# Fitting a helical minibinder to Right origin-binding protein

A protein surface that mixes oily and charged groups asks two things of a binder at once. The nonpolar side chains need a closely fitting cover, while any polar group cut off from water needs a new partner. This site on Right origin-binding protein, from Enterobacterales, posed that problem with leucine, isoleucine and valine set among arginines, acidic residues and a short loop.

The target sequence was: MDQAGIIRDLLIWLEGHLDQPLSLDNVAAKAGYSKWHLQRMFKDVTGHAIGAYIRARRLSKSAVALRLTARPILDIALQYRFDSQQTFTRAFKKQFAQTPALYRRFS

The starting minibinder, 93 residues long, was: MSKREKKLKVLRELMERLIKVFVRANKVKREHKDLTEEEKREIEEILAEAFALLDIILKLIARGGYKEKEKEEIIKQLRKAEEKIEKLEKKVQ

Folding the sequences together gives this model.
């Protein structure tokens, strides 16, 4: 299987598991590679570190949940594996330039 | 093969084609140290468009299918990205 097919399958798998614990060890084992080899291959293909990719996707899924549901912000943050609402808010602001509360209000 | 399975196969094939755009764009970045600022911007635009398409394809895979208009739009945007990277590759040769 070529590099594009491997990364395709990994991206699909990651998208279905963003609300579950994801360690680099578990992700590498799923892909059948060492941690170092997976990180290098992922960066060579996507241009991003795999951990940064996962965090960005978790925030994007959170943004969708913020606009489509009335769920408490803390529940959304915990669903996508942030340690606290404070940590989530900081990361969300970095990615979207708005707090989660403000983002939800201006949907 | 079911109708759902056929559509998921098509989406996976489109995704693989999209990933090749990522590979080509990142290869240009790695292999050409002396890119102009315009060329650097062109690469980042291609990558941003490719990531937007990736988001769409992943959503459709999770949904388990697509409407034909959605497929047509993905193919249209994918062709645009492929044309952009092809032009850039020729320019930096």
């Amino acid at each position: 299987m070529d590099q594009a097919g491997i990364i395709r399958d990994l991206l699909i798998w990651l998208e279905g598991h963003l609300d579950q614990p994801l360690s680099l060890d578990n992700v590498a084992a799923k892909a059948g590679y060492s941690k170092w080899h997976l990180q290098r291959m992922f960066k060579d293909v996507t241009g991003h570190a795999i951990g940064a990719y996962i965090r960005a996707r978790r925030l994007s899924k959170s943004a969708v949940a913020l606009r489509l549901t009335a769920r408490p912000i803390l529940d959304i943050a915990l669903q996508y594996r942030f340690d606290s609402q404070q940590t989530f808010t900081r990361a969300f602001k970095k990615q979207f330039a708005q707090t989660p509360a403000l983002y939800r209000r201006f949907s | 093969m079911s109708k759902r399975e056929k559509k998921l196969k098509v989406l996976r094939e489109l995704m693989e084609r999209l990933i090749k755009v990522f590979v080509r764009a990142n290869k240009v970045k790695r292999e050409h140290k002396d890119l102009t600022e315009e060329e650097k911007r062109e690469i980042e635009e291609i990558l941003a468009e490719a990531f937007a398409l990736l988001d769409i394809i992943l959503k459709l895979i999770a949904r388990g299918g697509y409407k034909e208009k959605e497929k047509e739009e993905i193919i249209k945007q994918l062709r645009k990205a492929e044309e952009k990277i092809e032009k850039l590759e020729k320019k930096v040769q």

The binder met the target with its first two helices. Each mutant was made from, and compared with, the best design so far, called the parent. None of these binders was made or assayed, so all structures and binding outcomes are predictions.

## M15->F

Benchmarked against the parent, the M15->F mutant ranked far lower for predicted binding. On binder helix 1, M15 had nestled against the target's R8, L11 and I12. The mutant could not be placed reliably on the target, so its contacts were unknown, but a rigid ring may not have fitted where flexible methionine did.

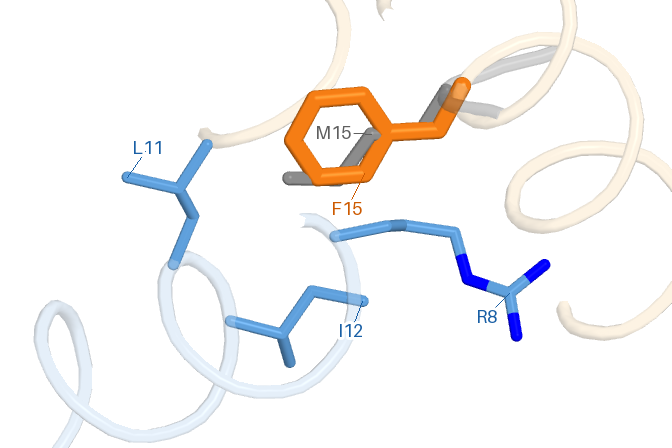
M15->F beside target R8, L11 and I12, with the old side chain in gray, the new one in orange and target residues in blue. Dashes in these pictures mark polar contacts in a single prediction; the text follows the consensus of the predictions, so the two can differ.

## L54->V

Introduced into binder helix 2, L54->V severely compromised the predicted affinity. Leucine had rested against target L11, and valine yielded no trustworthy model of the complex. Though still nonpolar, valine is shorter and less comfortable in a helix, and either property could have mattered.

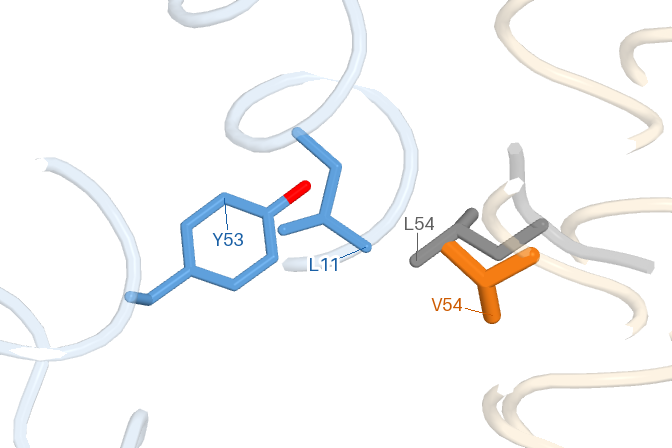
L54->V with target L11 and Y53.

## R12->V

Carrying R12->V, the binder was predicted to bind far less readily. Its helix 1 arginine had leaned on target I12, a reminder that arginine offers a hydrocarbon stem as well as a charge. The mutant's position on the target was uncertain; valine may have lacked the reach to do the same job.

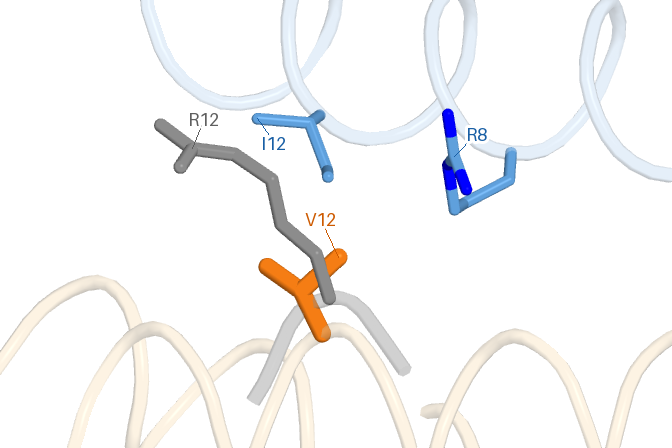
R12->V with target R8 and I12.

## N26->H

With N26->H in place, the binder was expected to underperform the parent. The asparagine, on helix 1, had hydrogen-bonded to the backbone of target V45. Histidine bonded instead to the backbone of target T46 and G47 and lay against both, while binder F51 lost contact with target Y53. The new interactions apparently did not repay the loss of the old.

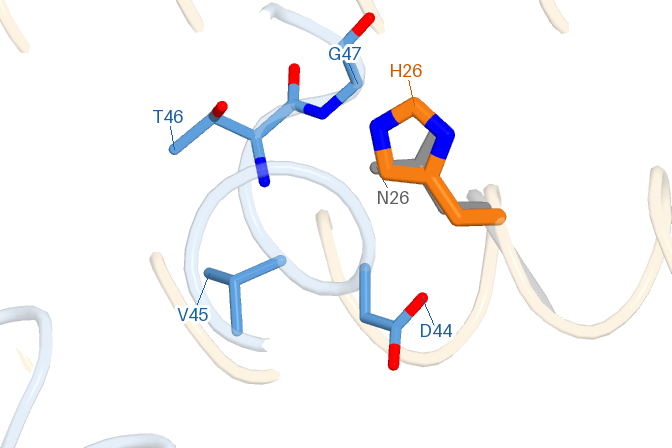
N26->H with target D44, V45, T46 and G47.

## V23->A

Following V23->A, predicted affinity rose sharply relative to the parent. Valine, on helix 1, had sat against target V45. Alanine kept that contact and added a hydrogen bond between the two backbones. Elsewhere, binder R12 gained contact with target R8, binder E16 with target A4, and binder R30 with target D44.

The smaller side chain probably let the whole helix settle closer, which would explain gains so far from the replacement. This mutant became the parent.

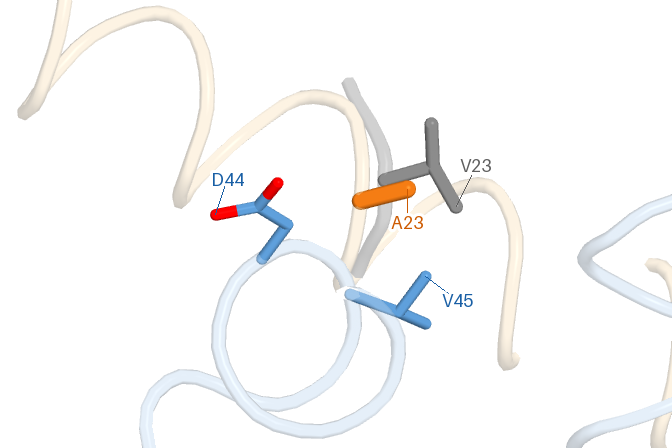
V23->A with target D44 and V45.

## E16->A

Set against the new parent, E16->A ranked far lower for computed binding. The helix 1 glutamate had touched target A4 and formed a salt bridge with target R8, although it also lay near the like charge of target D2. Alanine only grazed A4 and R8. Binder R12 traded its contact with target R8 for a salt bridge to target D9, which seemingly could not compensate.

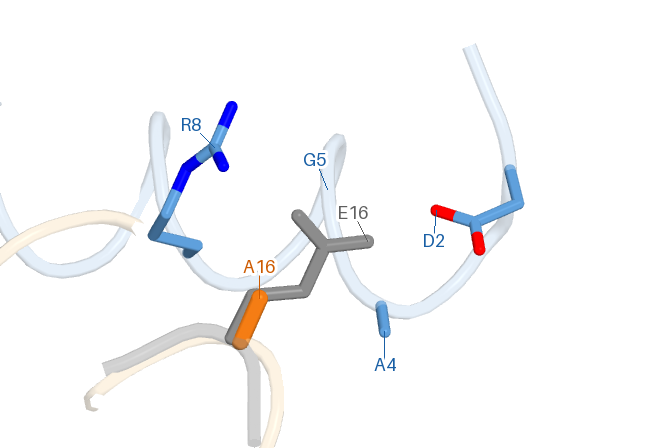
E16->A with target D2, A4, G5 and R8.

## Q77->R

Placed in binder helix 3, Q77->R left the predicted affinity about the same. Neither side chain made lasting contact with the target. Binder R12 lost its contact with target R8 here too, suggesting that this contact alone counted for little. The replacement was not carried forward.

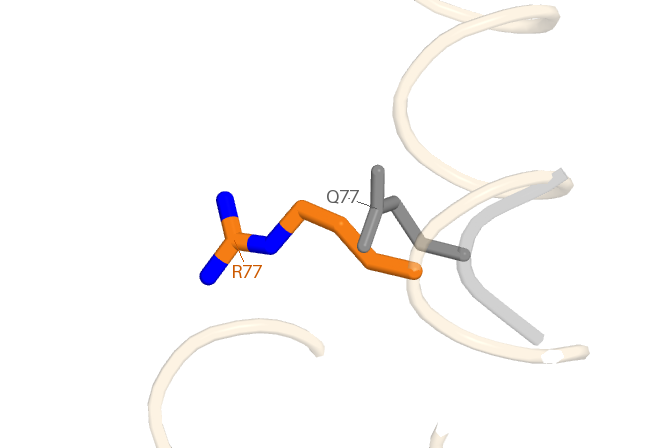
Q77->R, with no target residue near enough to be drawn.

## E16->F

Bearing E16->F, the binder was expected to engage the target much less readily. No dependable bound structure emerged. Phenylalanine could not replace glutamate's salt bridge to target R8, and its large ring was probably a poor match for such charged surroundings.

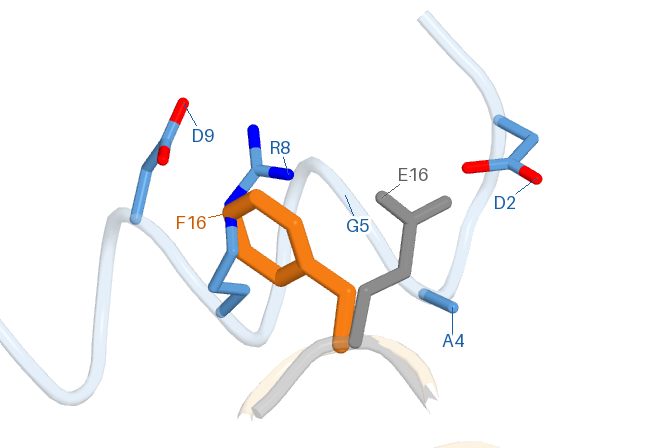
E16->F laid onto the parent's pose, with target D2, A4, G5, R8 and D9.

## E16->D

With E16->D in place, the binder was predicted to outbind the parent. Aspartate kept the salt bridge and lay against target R8. It gave up the contact with target A4, but no longer sat close to target D2.

Shortening the side chain by a methylene group thus seemed to preserve an attraction while easing a repulsion. D16 joined A23 in the new parent.

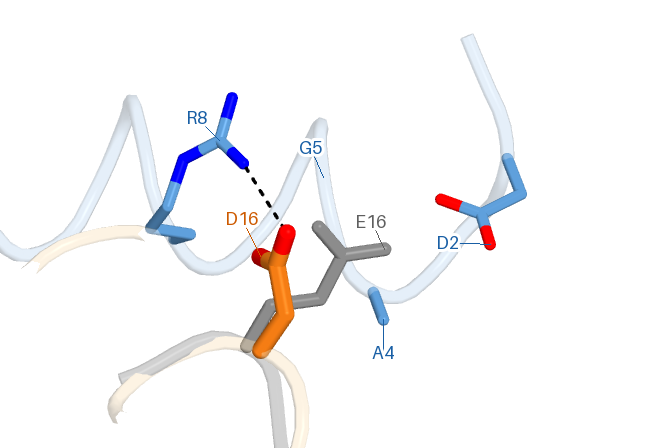
E16->D with target D2, A4, G5 and R8.

## N26->S

After N26->S, modelled affinity fell far below the parent's. In this parent, binder N26 hydrogen-bonded to the backbone of target V45 and T46, whereas serine bonded to that of target G47. Binder L54 gained contact with target Y53, and binder K20 lost its contact with target A4.

Like histidine, serine gave up the bond to target V45. Where the hydrogen bond landed appeared to matter more than simply having one.

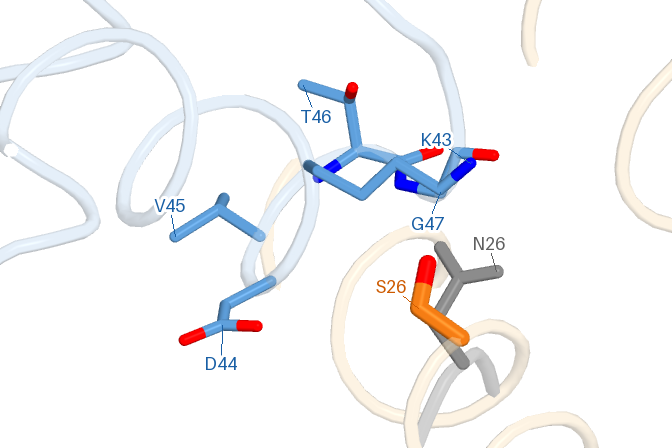
N26->S with target K43, D44, V45, T46 and G47.

## L58->R

Compared with the parent, the L58->R mutant ranked much lower for predicted binding. The helix 2 leucine had fitted against target I12 and E15. Arginine might look like a natural partner for that glutamate, but the complex could not be modelled with confidence. Losing the nonpolar cover over target I12 may have outweighed any attraction.

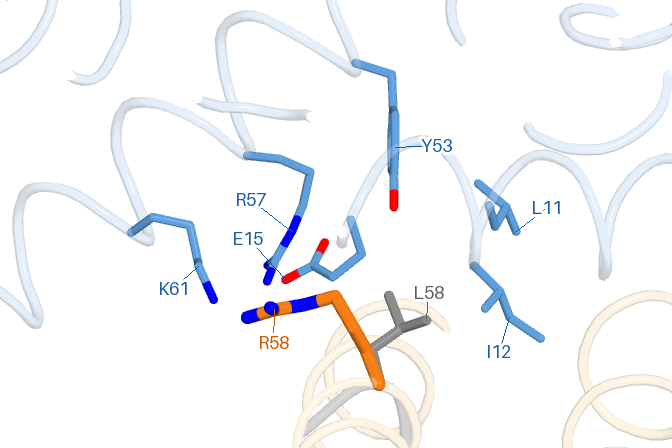
L58->R laid onto the parent's pose, with target L11, I12, E15, Y53, R57 and K61.

## R30->E

Introduced into helix 1, R30->E greatly weakened the computed affinity. The parent's arginine lay against target D44, hydrogen-bonding to its backbone and forming a salt bridge with its side chain. Glutamate replaced all of this with neighboring negative charges, the likely cause of the drop. Binder A23 also lost its packing against target V45.

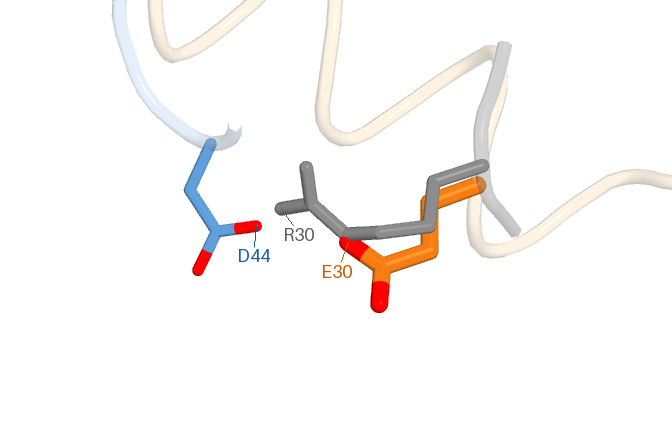
R30->E with target D44.

## L58->A

Given L58->A, the binder was predicted to bind far less readily, and its placement on the target was unreliable. Alanine was presumably too short to cover target I12 and E15 as leucine had. Since this replacement added no charge, it suggested that leucine's nonpolar bulk was valuable in itself.

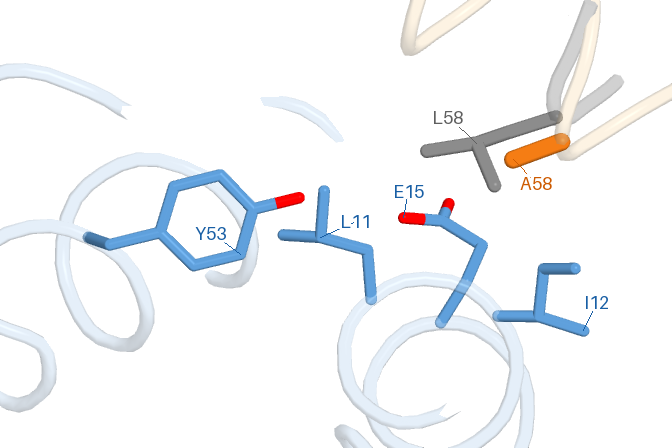
L58->A with target L11, I12, E15 and Y53.

## M15->I

With M15->I in place, the binder fell short of the parent in predicted binding. Isoleucine retained methionine's contacts with target R8 and I12 but missed L11. Along the same helix, binder K20 and A23 lost their packing against target A4 and V45, respectively, and binder R30 lost its salt bridge to target D44.

Taken with the phenylalanine result, this pointed to a need for methionine's long, unbranched shape.

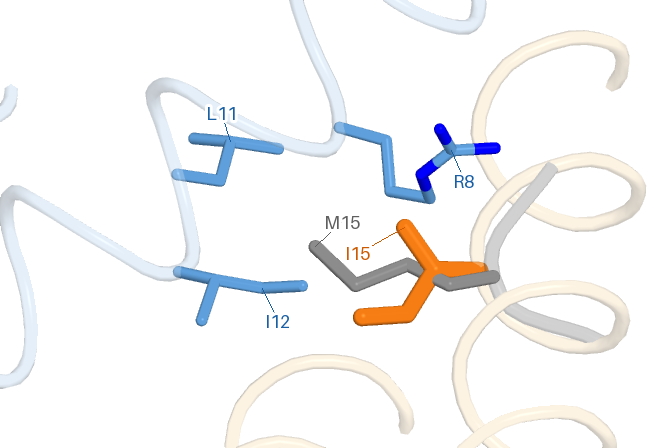
M15->I with target R8, L11 and I12.

## F22->L

Following F22->L, predicted affinity increased over the parent's. The helix 1 phenylalanine had only brushed target V45 and T46, and leucine just skimmed V45. Meanwhile, binder F51 exchanged its contact with target Y53 for one with T46. The binder's helices may have adjusted around the smaller residue, but the contacts did not clearly explain the gain. L22 was carried forward with D16 and A23.

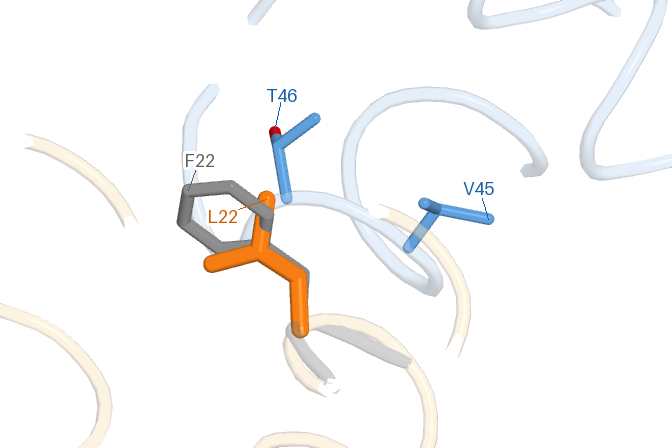
F22->L with target V45 and T46.

## L22->D

Benchmarked against that parent, L22->D ranked far lower for predicted binding and gave no credible bound arrangement. Leucine's faint contact with target V45 could hardly account for so large a loss. Aspartate may have put a charge in a sheltered, nonpolar spot or unsettled the helix.

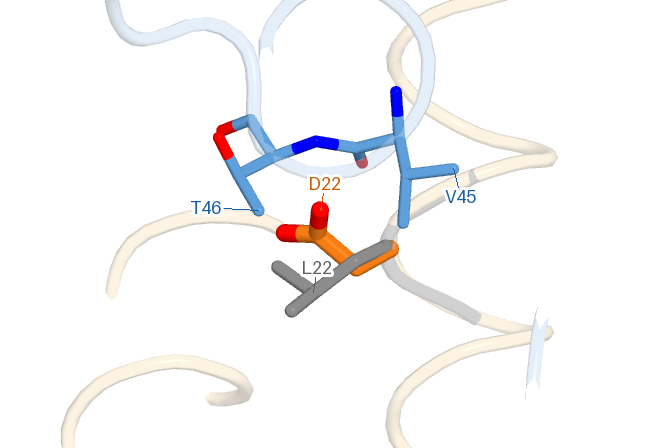
L22->D laid onto the parent's pose, with target V45 and T46.

## E16->D/F22->L/V23->A

The best design of the series combined E16->D/F22->L/V23->A. It ranked far above the start for predicted binding, and its interface was modelled with confidence.

Its sequence was: MSKREKKLKVLRELMDRLIKVLARANKVKREHKDLTEEEKREIEEILAEAFALLDIILKLIARGGYKEKEKEEIIKQLRKAEEKIEKLEKKVQ

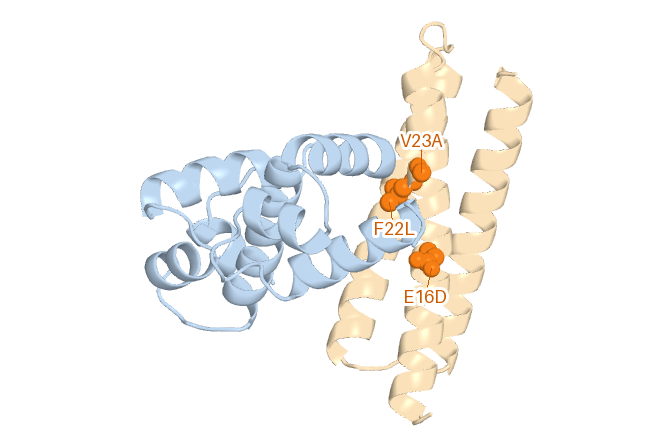
The whole final complex, with the target in pale blue, the binder in pale orange and the side chains changed by E16->D/F22->L/V23->A as orange spheres.

## What this target wants from a binder

The predictions favored a well-fitted nonpolar cover over target L11 and I12, with methionine at binder position 15 and leucines at 54 and 58. Binder I19, F51 and I61 extended the packing, K20 met target A4, and D55 paired with target R57, although none of these was varied. Along binder helix 1, arginine was preferred to valine at 12, leucine to phenylalanine or aspartate at 22, and a small alanine to valine at 23, where the backbones met.

Around that center, the predictions favored precisely placed polar groups: a short acid at binder position 16 for target R8, asparagine at 26 for the backbone of target V45 and T46, and arginine at 30 for target D44. They argued against shrinking or reshaping the side chains at binder positions 15, 54 and 58, putting charge at 22 or 58, removing the acid at 16, and facing target D44 with another negative charge.